Mutating an antibody Fv against a DUF3303 protein

The target is a DUF3303 domain-containing protein from Burkholderiaceae.

Target sequence: MTKLWMLNIQGPDDVVAAPSKEDADKVASAFNAYWSAYLAKQRAQSVADGRNPDHWPTVTAVVIEWDGSASEHAESVAKYWPEYAEYLKFDAARTGASS

Starting Fv, numbered sequentially along each chain: VH: EVQLVESGGGLVQPGGSLRLSCAASGFSLTISLMNWVRQAPGKGLEWVGEINFPVKYTTTHYAESVKGRFTISRDDSKNSLYLQMNSLKTEDTAVYYCARIDLPASFLTEDDEDLDPWGQGTTVTVSS VL: DIVMTQTPLSLSVTPGQPASISCKSSQSVVDDFGITLLNWVLQKPGQSPQRLIYEVSNRASGVPDRFSGSGSGTDFTLKISRVEAEDVGVYYCMQNYLKPTFGQGTKLEIK

Predicted structure:
Amino acid sequence: MTKLWMLNIQGPDDVVAAPSKEDADKVASAFNAYWSAYLAKQRAQSVADGRNPDHWPTVTAVVIEWDGSASEHAESVAKYWPEYAEYLKFDAARTGASS
Amino acid sequence: EVQLVESGGGLVQPGGSLRLSCAASGFSLTISLMNWVRQAPGKGLEWVGEINFPVKYTTTHYAESVKGRFTISRDDSKNSLYLQMNSLKTEDTAVYYCARIDLPASFLTEDDEDLDPWGQGTTVTVSS
Amino acid sequence: DIVMTQTPLSLSVTPGQPASISCKSSQSVVDDFGITLLNWVLQKPGQSPQRLIYEVSNRASGVPDRFSGSGSGTDFTLKISRVEAEDVGVYYCMQNYLKPTFGQGTKLEIK
């Protein structure tokens, strides 16, 4: 039985089905690199403005098994995955981001 | 090809309103940090504001000189960015550019290395 | 806001000669990941701005190798090894560590 996979986006609590575990892992890594950098910038800007930097949420993608039907999985991949795959523009390995 | 095209500039009286548009092609606004930058006649470049379009969390930030008067928004169906300008002042007279000024380019893949495009600009004149 | 100070504000250069533009930031422009977010932008006469250099020293696509950027801390330099007529315009340094801010611009002209 072939396992199906998805991203669980913690923070906004979104889910999106992934074509494979490999694709999910790559996009999650890139997504997390992007959001970590973006939120670090926003917190630094808040400090510079004399505002509370802790106001900004944490946003994290986690790879988990899909818990729905295979047909719902395929539908989710077709509808939503292309947008999340765009995060591959951010190559976490090229940024020197440490795990 | 990556391209940004501004429109909607014109002549307006002080206290008036104007809406600028920026149409993006060749890339998605979905994860881009998009910016408005202006240039008053004979002056240098001045940042106006930014909008981030991550899937769920859209945020905006503004220069103090325009905060409360200008609003940046987007329309995903048109892959377009907007600047709503209210309570215009003569000092708002400028060429307005939309531009992608994103996170560090070293985060980007080789295919996206030129993802810092600027539009051609649209002119706003605020005059009695 | 981070103030970017350029010197000189104007350059007049004989074609084929080198040019150098200095930019100083009022504070660090290094992010939490160790990346220095200092850029150079060129606005040619009658045109919109275009990116030349990002992250201190990386040339944007299509930028000739006669353009080079260097610097560290708060002091940065753009160099043109051999100025050509097409290099005329206004050069801005810009930081995008925080709210983007620009230097005053350096106007480059041919003698």

All structures and changes in binding described here come from computation, not from measurement.

The first mutant, VH Ile31→Trp/Asn52→Val/Leu108→Trp, is built from the starting design and is predicted to bind neither more nor less strongly. VH Ile31 lies against target Glu86, Tyr87 and Phe90, whereas tryptophan keeps only Tyr87. VH Val52 still touches target Tyr38 but cannot hydrogen-bond to it, while VH Trp108 adds contact with target Tyr34. Gains and losses may cancel, and the starting design remains the current lead.

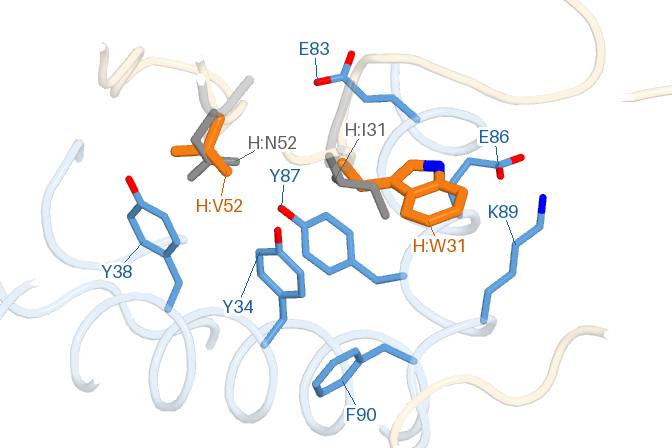
VH Ile31→Trp and Asn52→Val near target Tyr38, Glu86, Tyr87 and Phe90, with old side chains gray, new ones orange and target residues blue. These views use one predicted model apiece and draw its polar contacts as dashes; the description keeps to bonds found in a majority of the models.

VH Leu108→Asp produces essentially unaltered binding in the model. This CDR-H3 leucine rests on target Lys89 and Phe90 and makes a backbone hydrogen bond to Arg94, while aspartate only grazes Lys89. The leucine's contacts therefore seem dispensable.

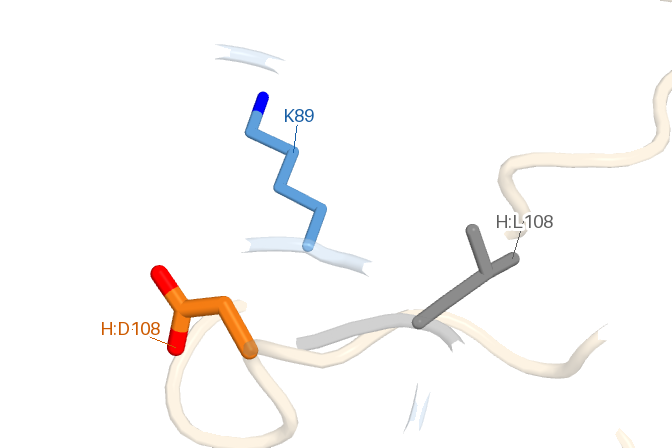
VH Leu108→Asp beside target Lys89, with the old binder superimposed on the new pose.

With VH Pro104→Phe, predicted binding rises. The proline in CDR-H3 has no consistent partner, but phenylalanine reaches Ala37 on a target helix. Alanine's small side chain probably leaves room for a ring to cover nonpolar surface. This mutant becomes the current lead.

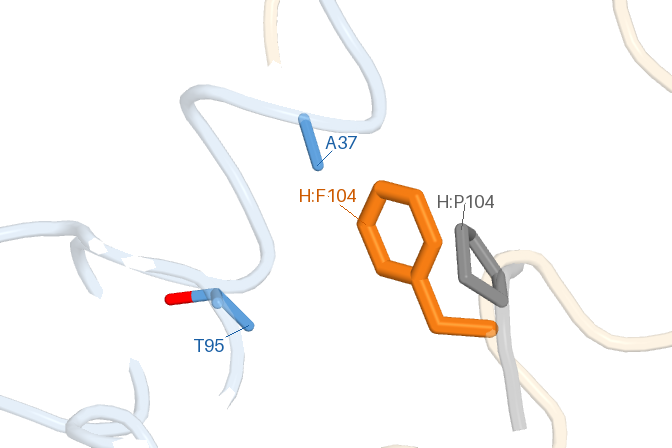
VH Pro104→Phe with target Ala37 and Thr95.

VH Asn52→Gln leaves the modelled interaction about as it was. The longer CDR-H2 amide stays against target Tyr38 but moves its hydrogen bond from Tyr38 to Tyr34, apparently an even trade. The mutation is not kept.

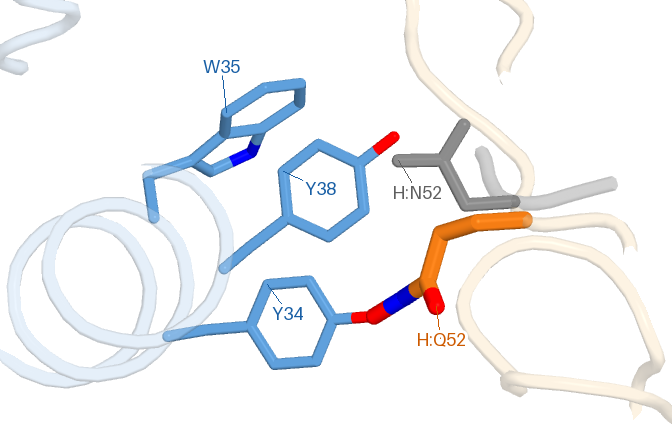
VH Asn52→Gln with target Tyr34, Trp35 and Tyr38.

The VH Ser28→Arg mutant is predicted to be a weaker binder than the current lead. In CDR-H1, arginine lies against target Glu86, which serine only brushes, but forms no salt bridge. Elsewhere, VH Tyr57 loses target Trp35 and VH Phe104 loses target Ala37, which may outweigh the added contact.

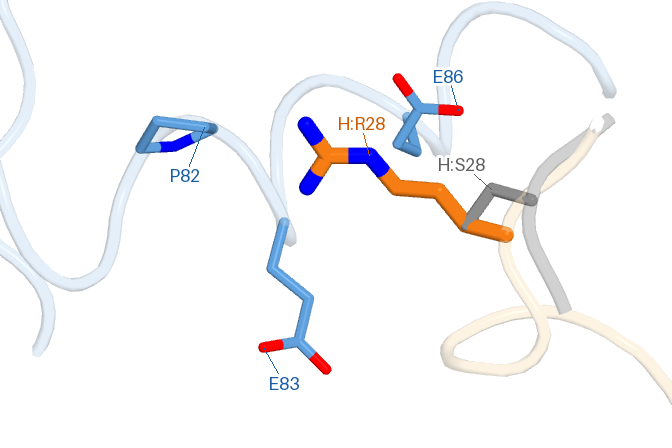
VH Ser28→Arg with target Pro82, Glu83 and Glu86.

What VH Ser106→Asn produces is weaker predicted binding. The serine residue makes a backbone hydrogen bond to target Arg94, while asparagine has no lasting contact. Neighboring VH Phe107 also loses its hold on target Asp91 and Thr95, suggesting that the larger residue displaces this stretch of CDR-H3.

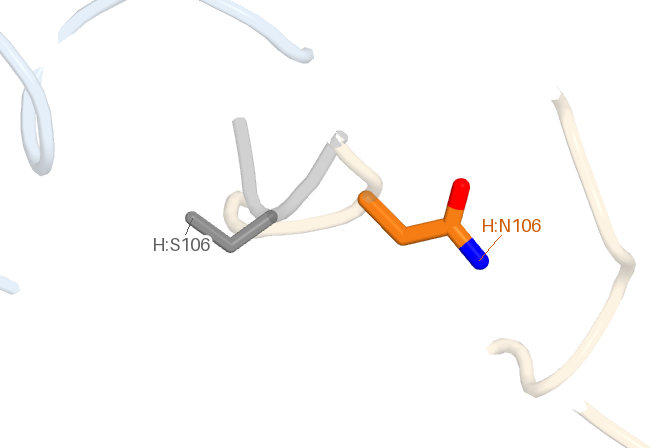
VH Ser106→Asn, with the old binder overlaid on the new pose and no target residue near enough to draw.

With VH Asp102→Tyr, binding drops in the model. The CDR-H3 aspartate lightly touches target Tyr34 and Lys89, and tyrosine, despite its size, only skims Lys89. Adjacent VH Leu103 loses target Ala37, so the ring may disturb the loop without finding a surface of its own.

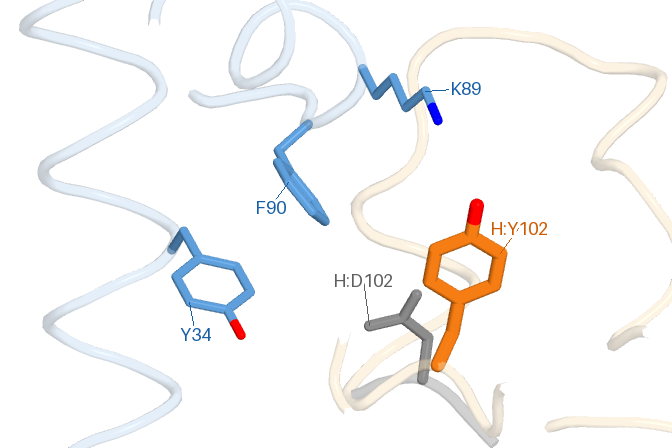
VH Asp102→Tyr with target Tyr34, Lys89 and Phe90.

VH Ile31→Asp greatly weakens the predicted interaction. Isoleucine in CDR-H1 covers target Glu86, Tyr87, Lys89 and Phe90. Aspartate gives up both aromatic contacts and brings a negative charge close to Glu86. Repulsion and lost hydrophobic packing probably cost far more than its new backbone hydrogen bond to Lys89 returns. Tryptophan, tolerated here in the first mutant, is at least uncharged and keeps Tyr87.

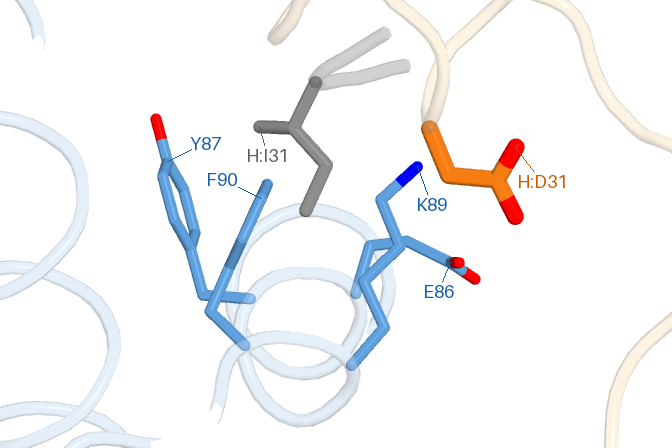
VH Ile31→Asp with target Glu86, Tyr87, Lys89 and Phe90.

The VL Lys99→Arg mutant is expected to bind about as well as the current lead. Arginine preserves the CDR-L3 contacts with target Gln45 and adds a salt bridge to Asp49. However, VH Phe107 loses target Asp91 and Thr95, and VH Leu108 loses target Phe90, possibly offsetting the gain. Lysine is retained.

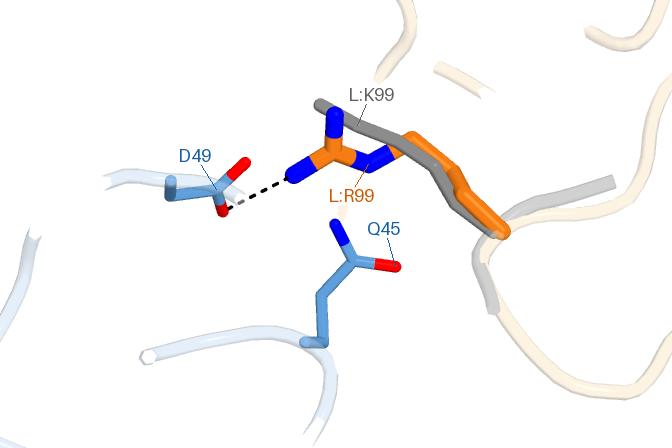
VL Lys99→Arg with target Gln45 and Asp49.

VH Pro54→Phe/Tyr57→Trp/Leu108→Glu produces tighter predicted binding. In CDR-H2, VH Phe54 meets target Tyr34, Trp35 and Tyr38, where the current lead's proline makes no stable contact. VH Trp57 keeps the tyrosine's partners, target Pro12 and Trp35, and adds target Pro57 and Val59. VH Glu108 gives up the leucine's packing against target Lys89 and Phe90. Broader aromatic packing is the likely benefit, although no single mutation can be credited. All three pass into the current lead.

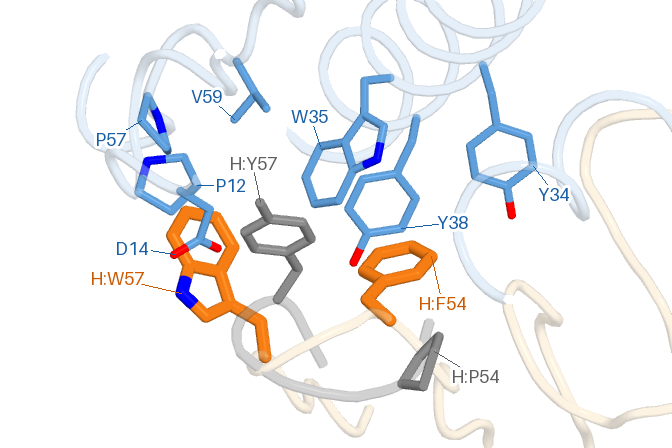
VH Pro54→Phe and Tyr57→Trp with target Pro12, Tyr34, Trp35, Tyr38, Pro57 and Val59.

With VH Leu103→Pro, computed binding falls sharply. Leucine spans Tyr34, Ala37, Tyr38 and Lys41 along one face of a target helix. Proline loses all four and makes only a backbone hydrogen bond to target Arg94. VH Ala105 also loses its backbone bond to target Asp91, so proline may both remove a hydrophobic anchor and distort CDR-H3.

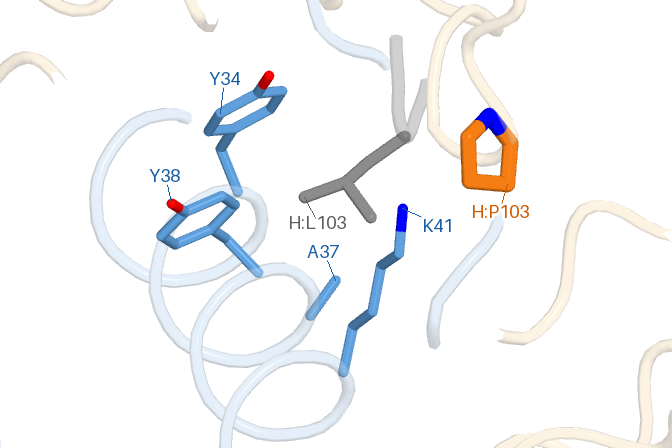
VH Leu103→Pro with target Tyr34, Ala37, Tyr38 and Lys41.

VH Trp57→Tyr/Leu103→Pro/Phe107→Trp severely weakens the modelled interaction. VH Tyr57 loses target Pro12 and Val59, and VH Pro103 retains only target Lys41. VH Trp107 spreads over target Ala33, Tyr34, Ala37, Phe90 and Thr95, far more than the phenylalanine covers, yet does not rescue the mutant. Given its effect alone, the proline is the likeliest cause.

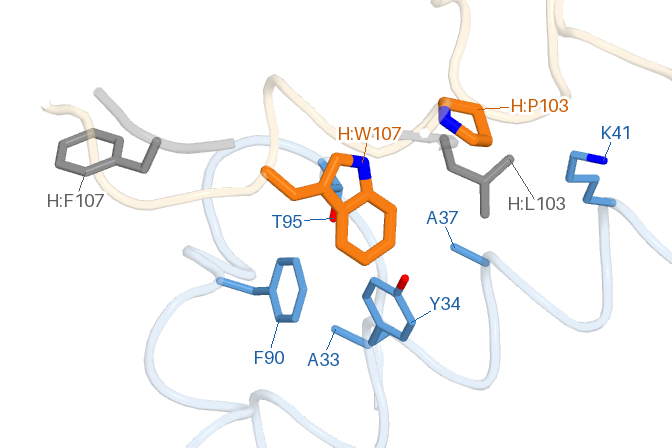
VH Phe107→Trp and Leu103→Pro with target Tyr34, Ala37, Lys41 and Phe90, the old binder superimposed on the new pose.

The VH Arg100→Gly mutant is predicted to be a much weaker binder. Arginine sits near the like-charged target Lys89 and glycine makes no contact, so their direct interactions do not explain the result. However, the backbone bonds from VH Ala105 and VH Phe107 to target Asp91 and Lys89 disappear. Arginine may support the shape of CDR-H3 from its base, which flexible glycine would do poorly.

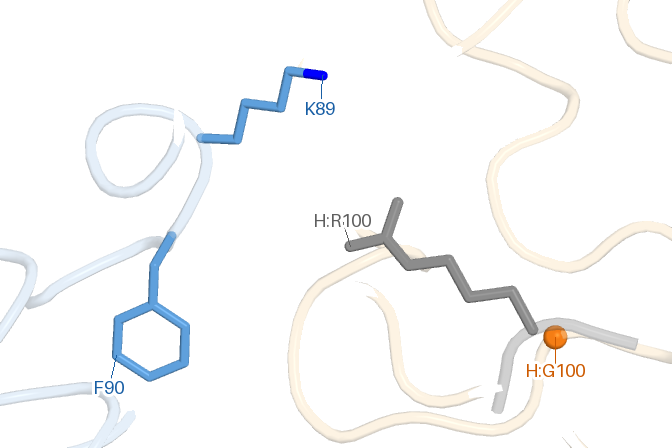
VH Arg100→Gly with target Lys89 and Phe90.

VH Leu103→Pro/VH Phe107→Leu/VL Pro100→Ile produces far weaker binding in the model. VH Pro103 again loses the leucine's four helical partners. VH Leu107 touches target Lys89 but lacks the phenylalanine's backbone bond to it and its contact with Asp91. VL position 100 has no regular target partner before or after. The loss of VH Leu103 could suffice to explain the outcome.

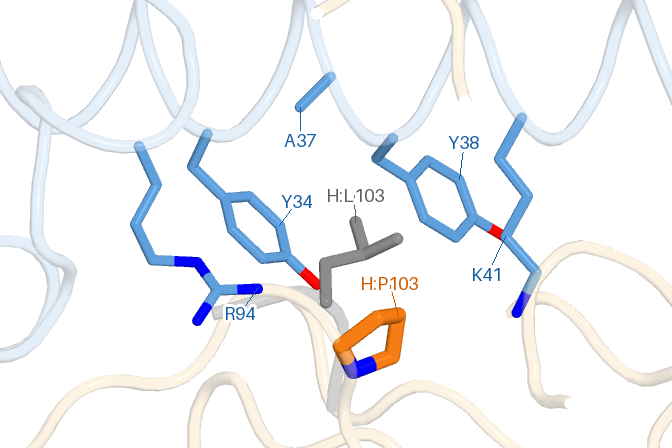
VH Leu103→Pro with target Tyr34, Ala37, Tyr38, Lys41 and Arg94.

When VH Asn52→Gln is made in the current lead, predicted binding rises. Here asparagine only grazes target Tyr38, whereas glutamine hydrogen-bonds to Tyr34 and lies against Trp35 and Tyr38. VH Phe54 leaves target Tyr34 and gains Ile9, Pro12 and Phe31, although VH Lys56 loses its salt bridge to target Asp14. Earlier, this mutation exchanged one hydrogen bond for another. Among the altered CDR-H2 neighbors it adds one, which may explain the different outcome. It is carried forward.

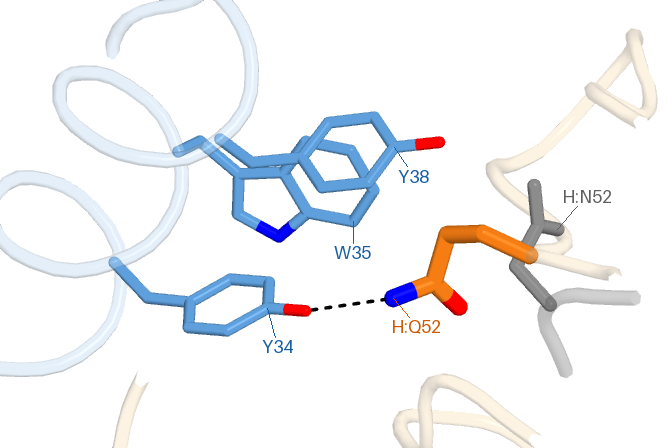
VH Asn52→Gln beside target Tyr34, Trp35 and Tyr38.

VH Phe104→Met/VH Leu115→Glu/VL Tyr54→Arg greatly weakens the predicted interaction. Methionine keeps target Tyr34, Phe90 and Arg94 but loses the ring's contacts with Ala33, Ala37 and Thr95. VH Glu115 loses the leucine's contact with target Lys89, and VL Arg54, in the framework, loses a slight touch on target Asp91. Reduced packing is a plausible cause, but the three effects cannot be separated.

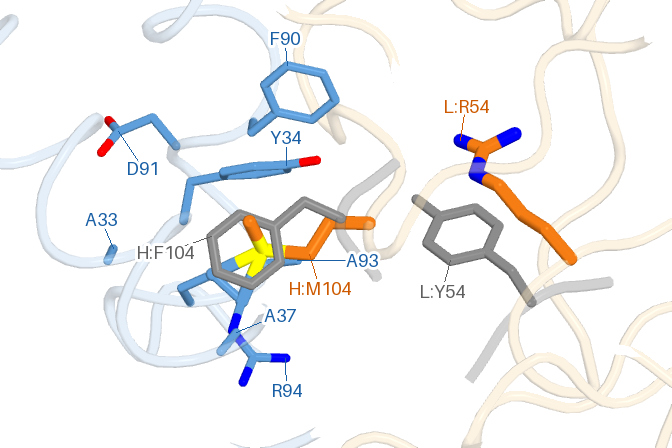
VH Phe104→Met and VL Tyr54→Arg with target Ala33, Tyr34, Ala37, Phe90, Asp91 and Arg94.

The best design overall is VH Asn52→Gln/Pro54→Phe/Tyr57→Trp/Pro104→Phe/Leu108→Glu, with VL unchanged. It is predicted to bind far better than the starting Fv.

Final sequence: VH: EVQLVESGGGLVQPGGSLRLSCAASGFSLTISLMNWVRQAPGKGLEWVGEIQFFVKWTTTHYAESVKGRFTISRDDSKNSLYLQMNSLKTEDTAVYYCARIDLFASFETEDDEDLDPWGQGTTVTVSS VL: DIVMTQTPLSLSVTPGQPASISCKSSQSVVDDFGITLLNWVLQKPGQSPQRLIYEVSNRASGVPDRFSGSGSGTDFTLKISRVEAEDVGVYYCMQNYLKPTFGQGTKLEIK

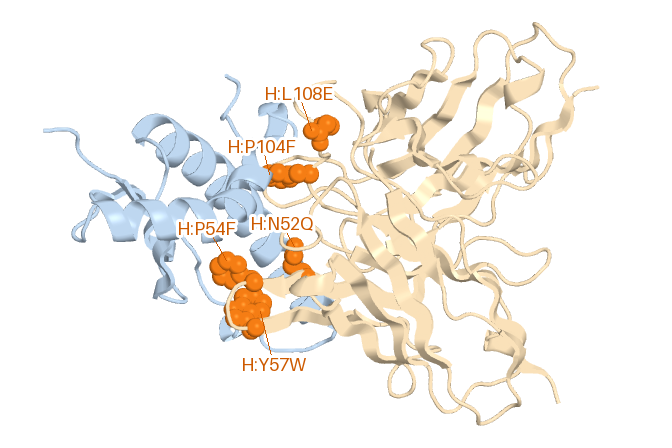
The final complex, with the target pale blue, the binder pale orange and side chains that differ from the start as orange spheres.

Against this target, the predictions favor hydrophobic and aromatic packing around the helix bearing Tyr34, Trp35, Ala37 and Tyr38. CDR-H3 supplies leucine at VH 103 and phenylalanine at VH 104, whose ring also reaches target Phe90, Arg94 and Thr95. CDR-H2 does best with large aromatics at VH 54 and 57, introduced together, and in their company a glutamine at VH 52 that hydrogen-bonds to target Tyr34. VH 31 suits a nonpolar side chain against target Tyr87 and Phe90.

The predictions also favor keeping VH Arg100, Asp102 and Ser106, probably to preserve the shape of CDR-H3, whereas VH 108 accepts varied side chains and VL 99 takes lysine or arginine. They disfavor proline at VH 103, glycine at VH 100, arginine at VH 28 and a negative charge at VH 31 beside target Glu86.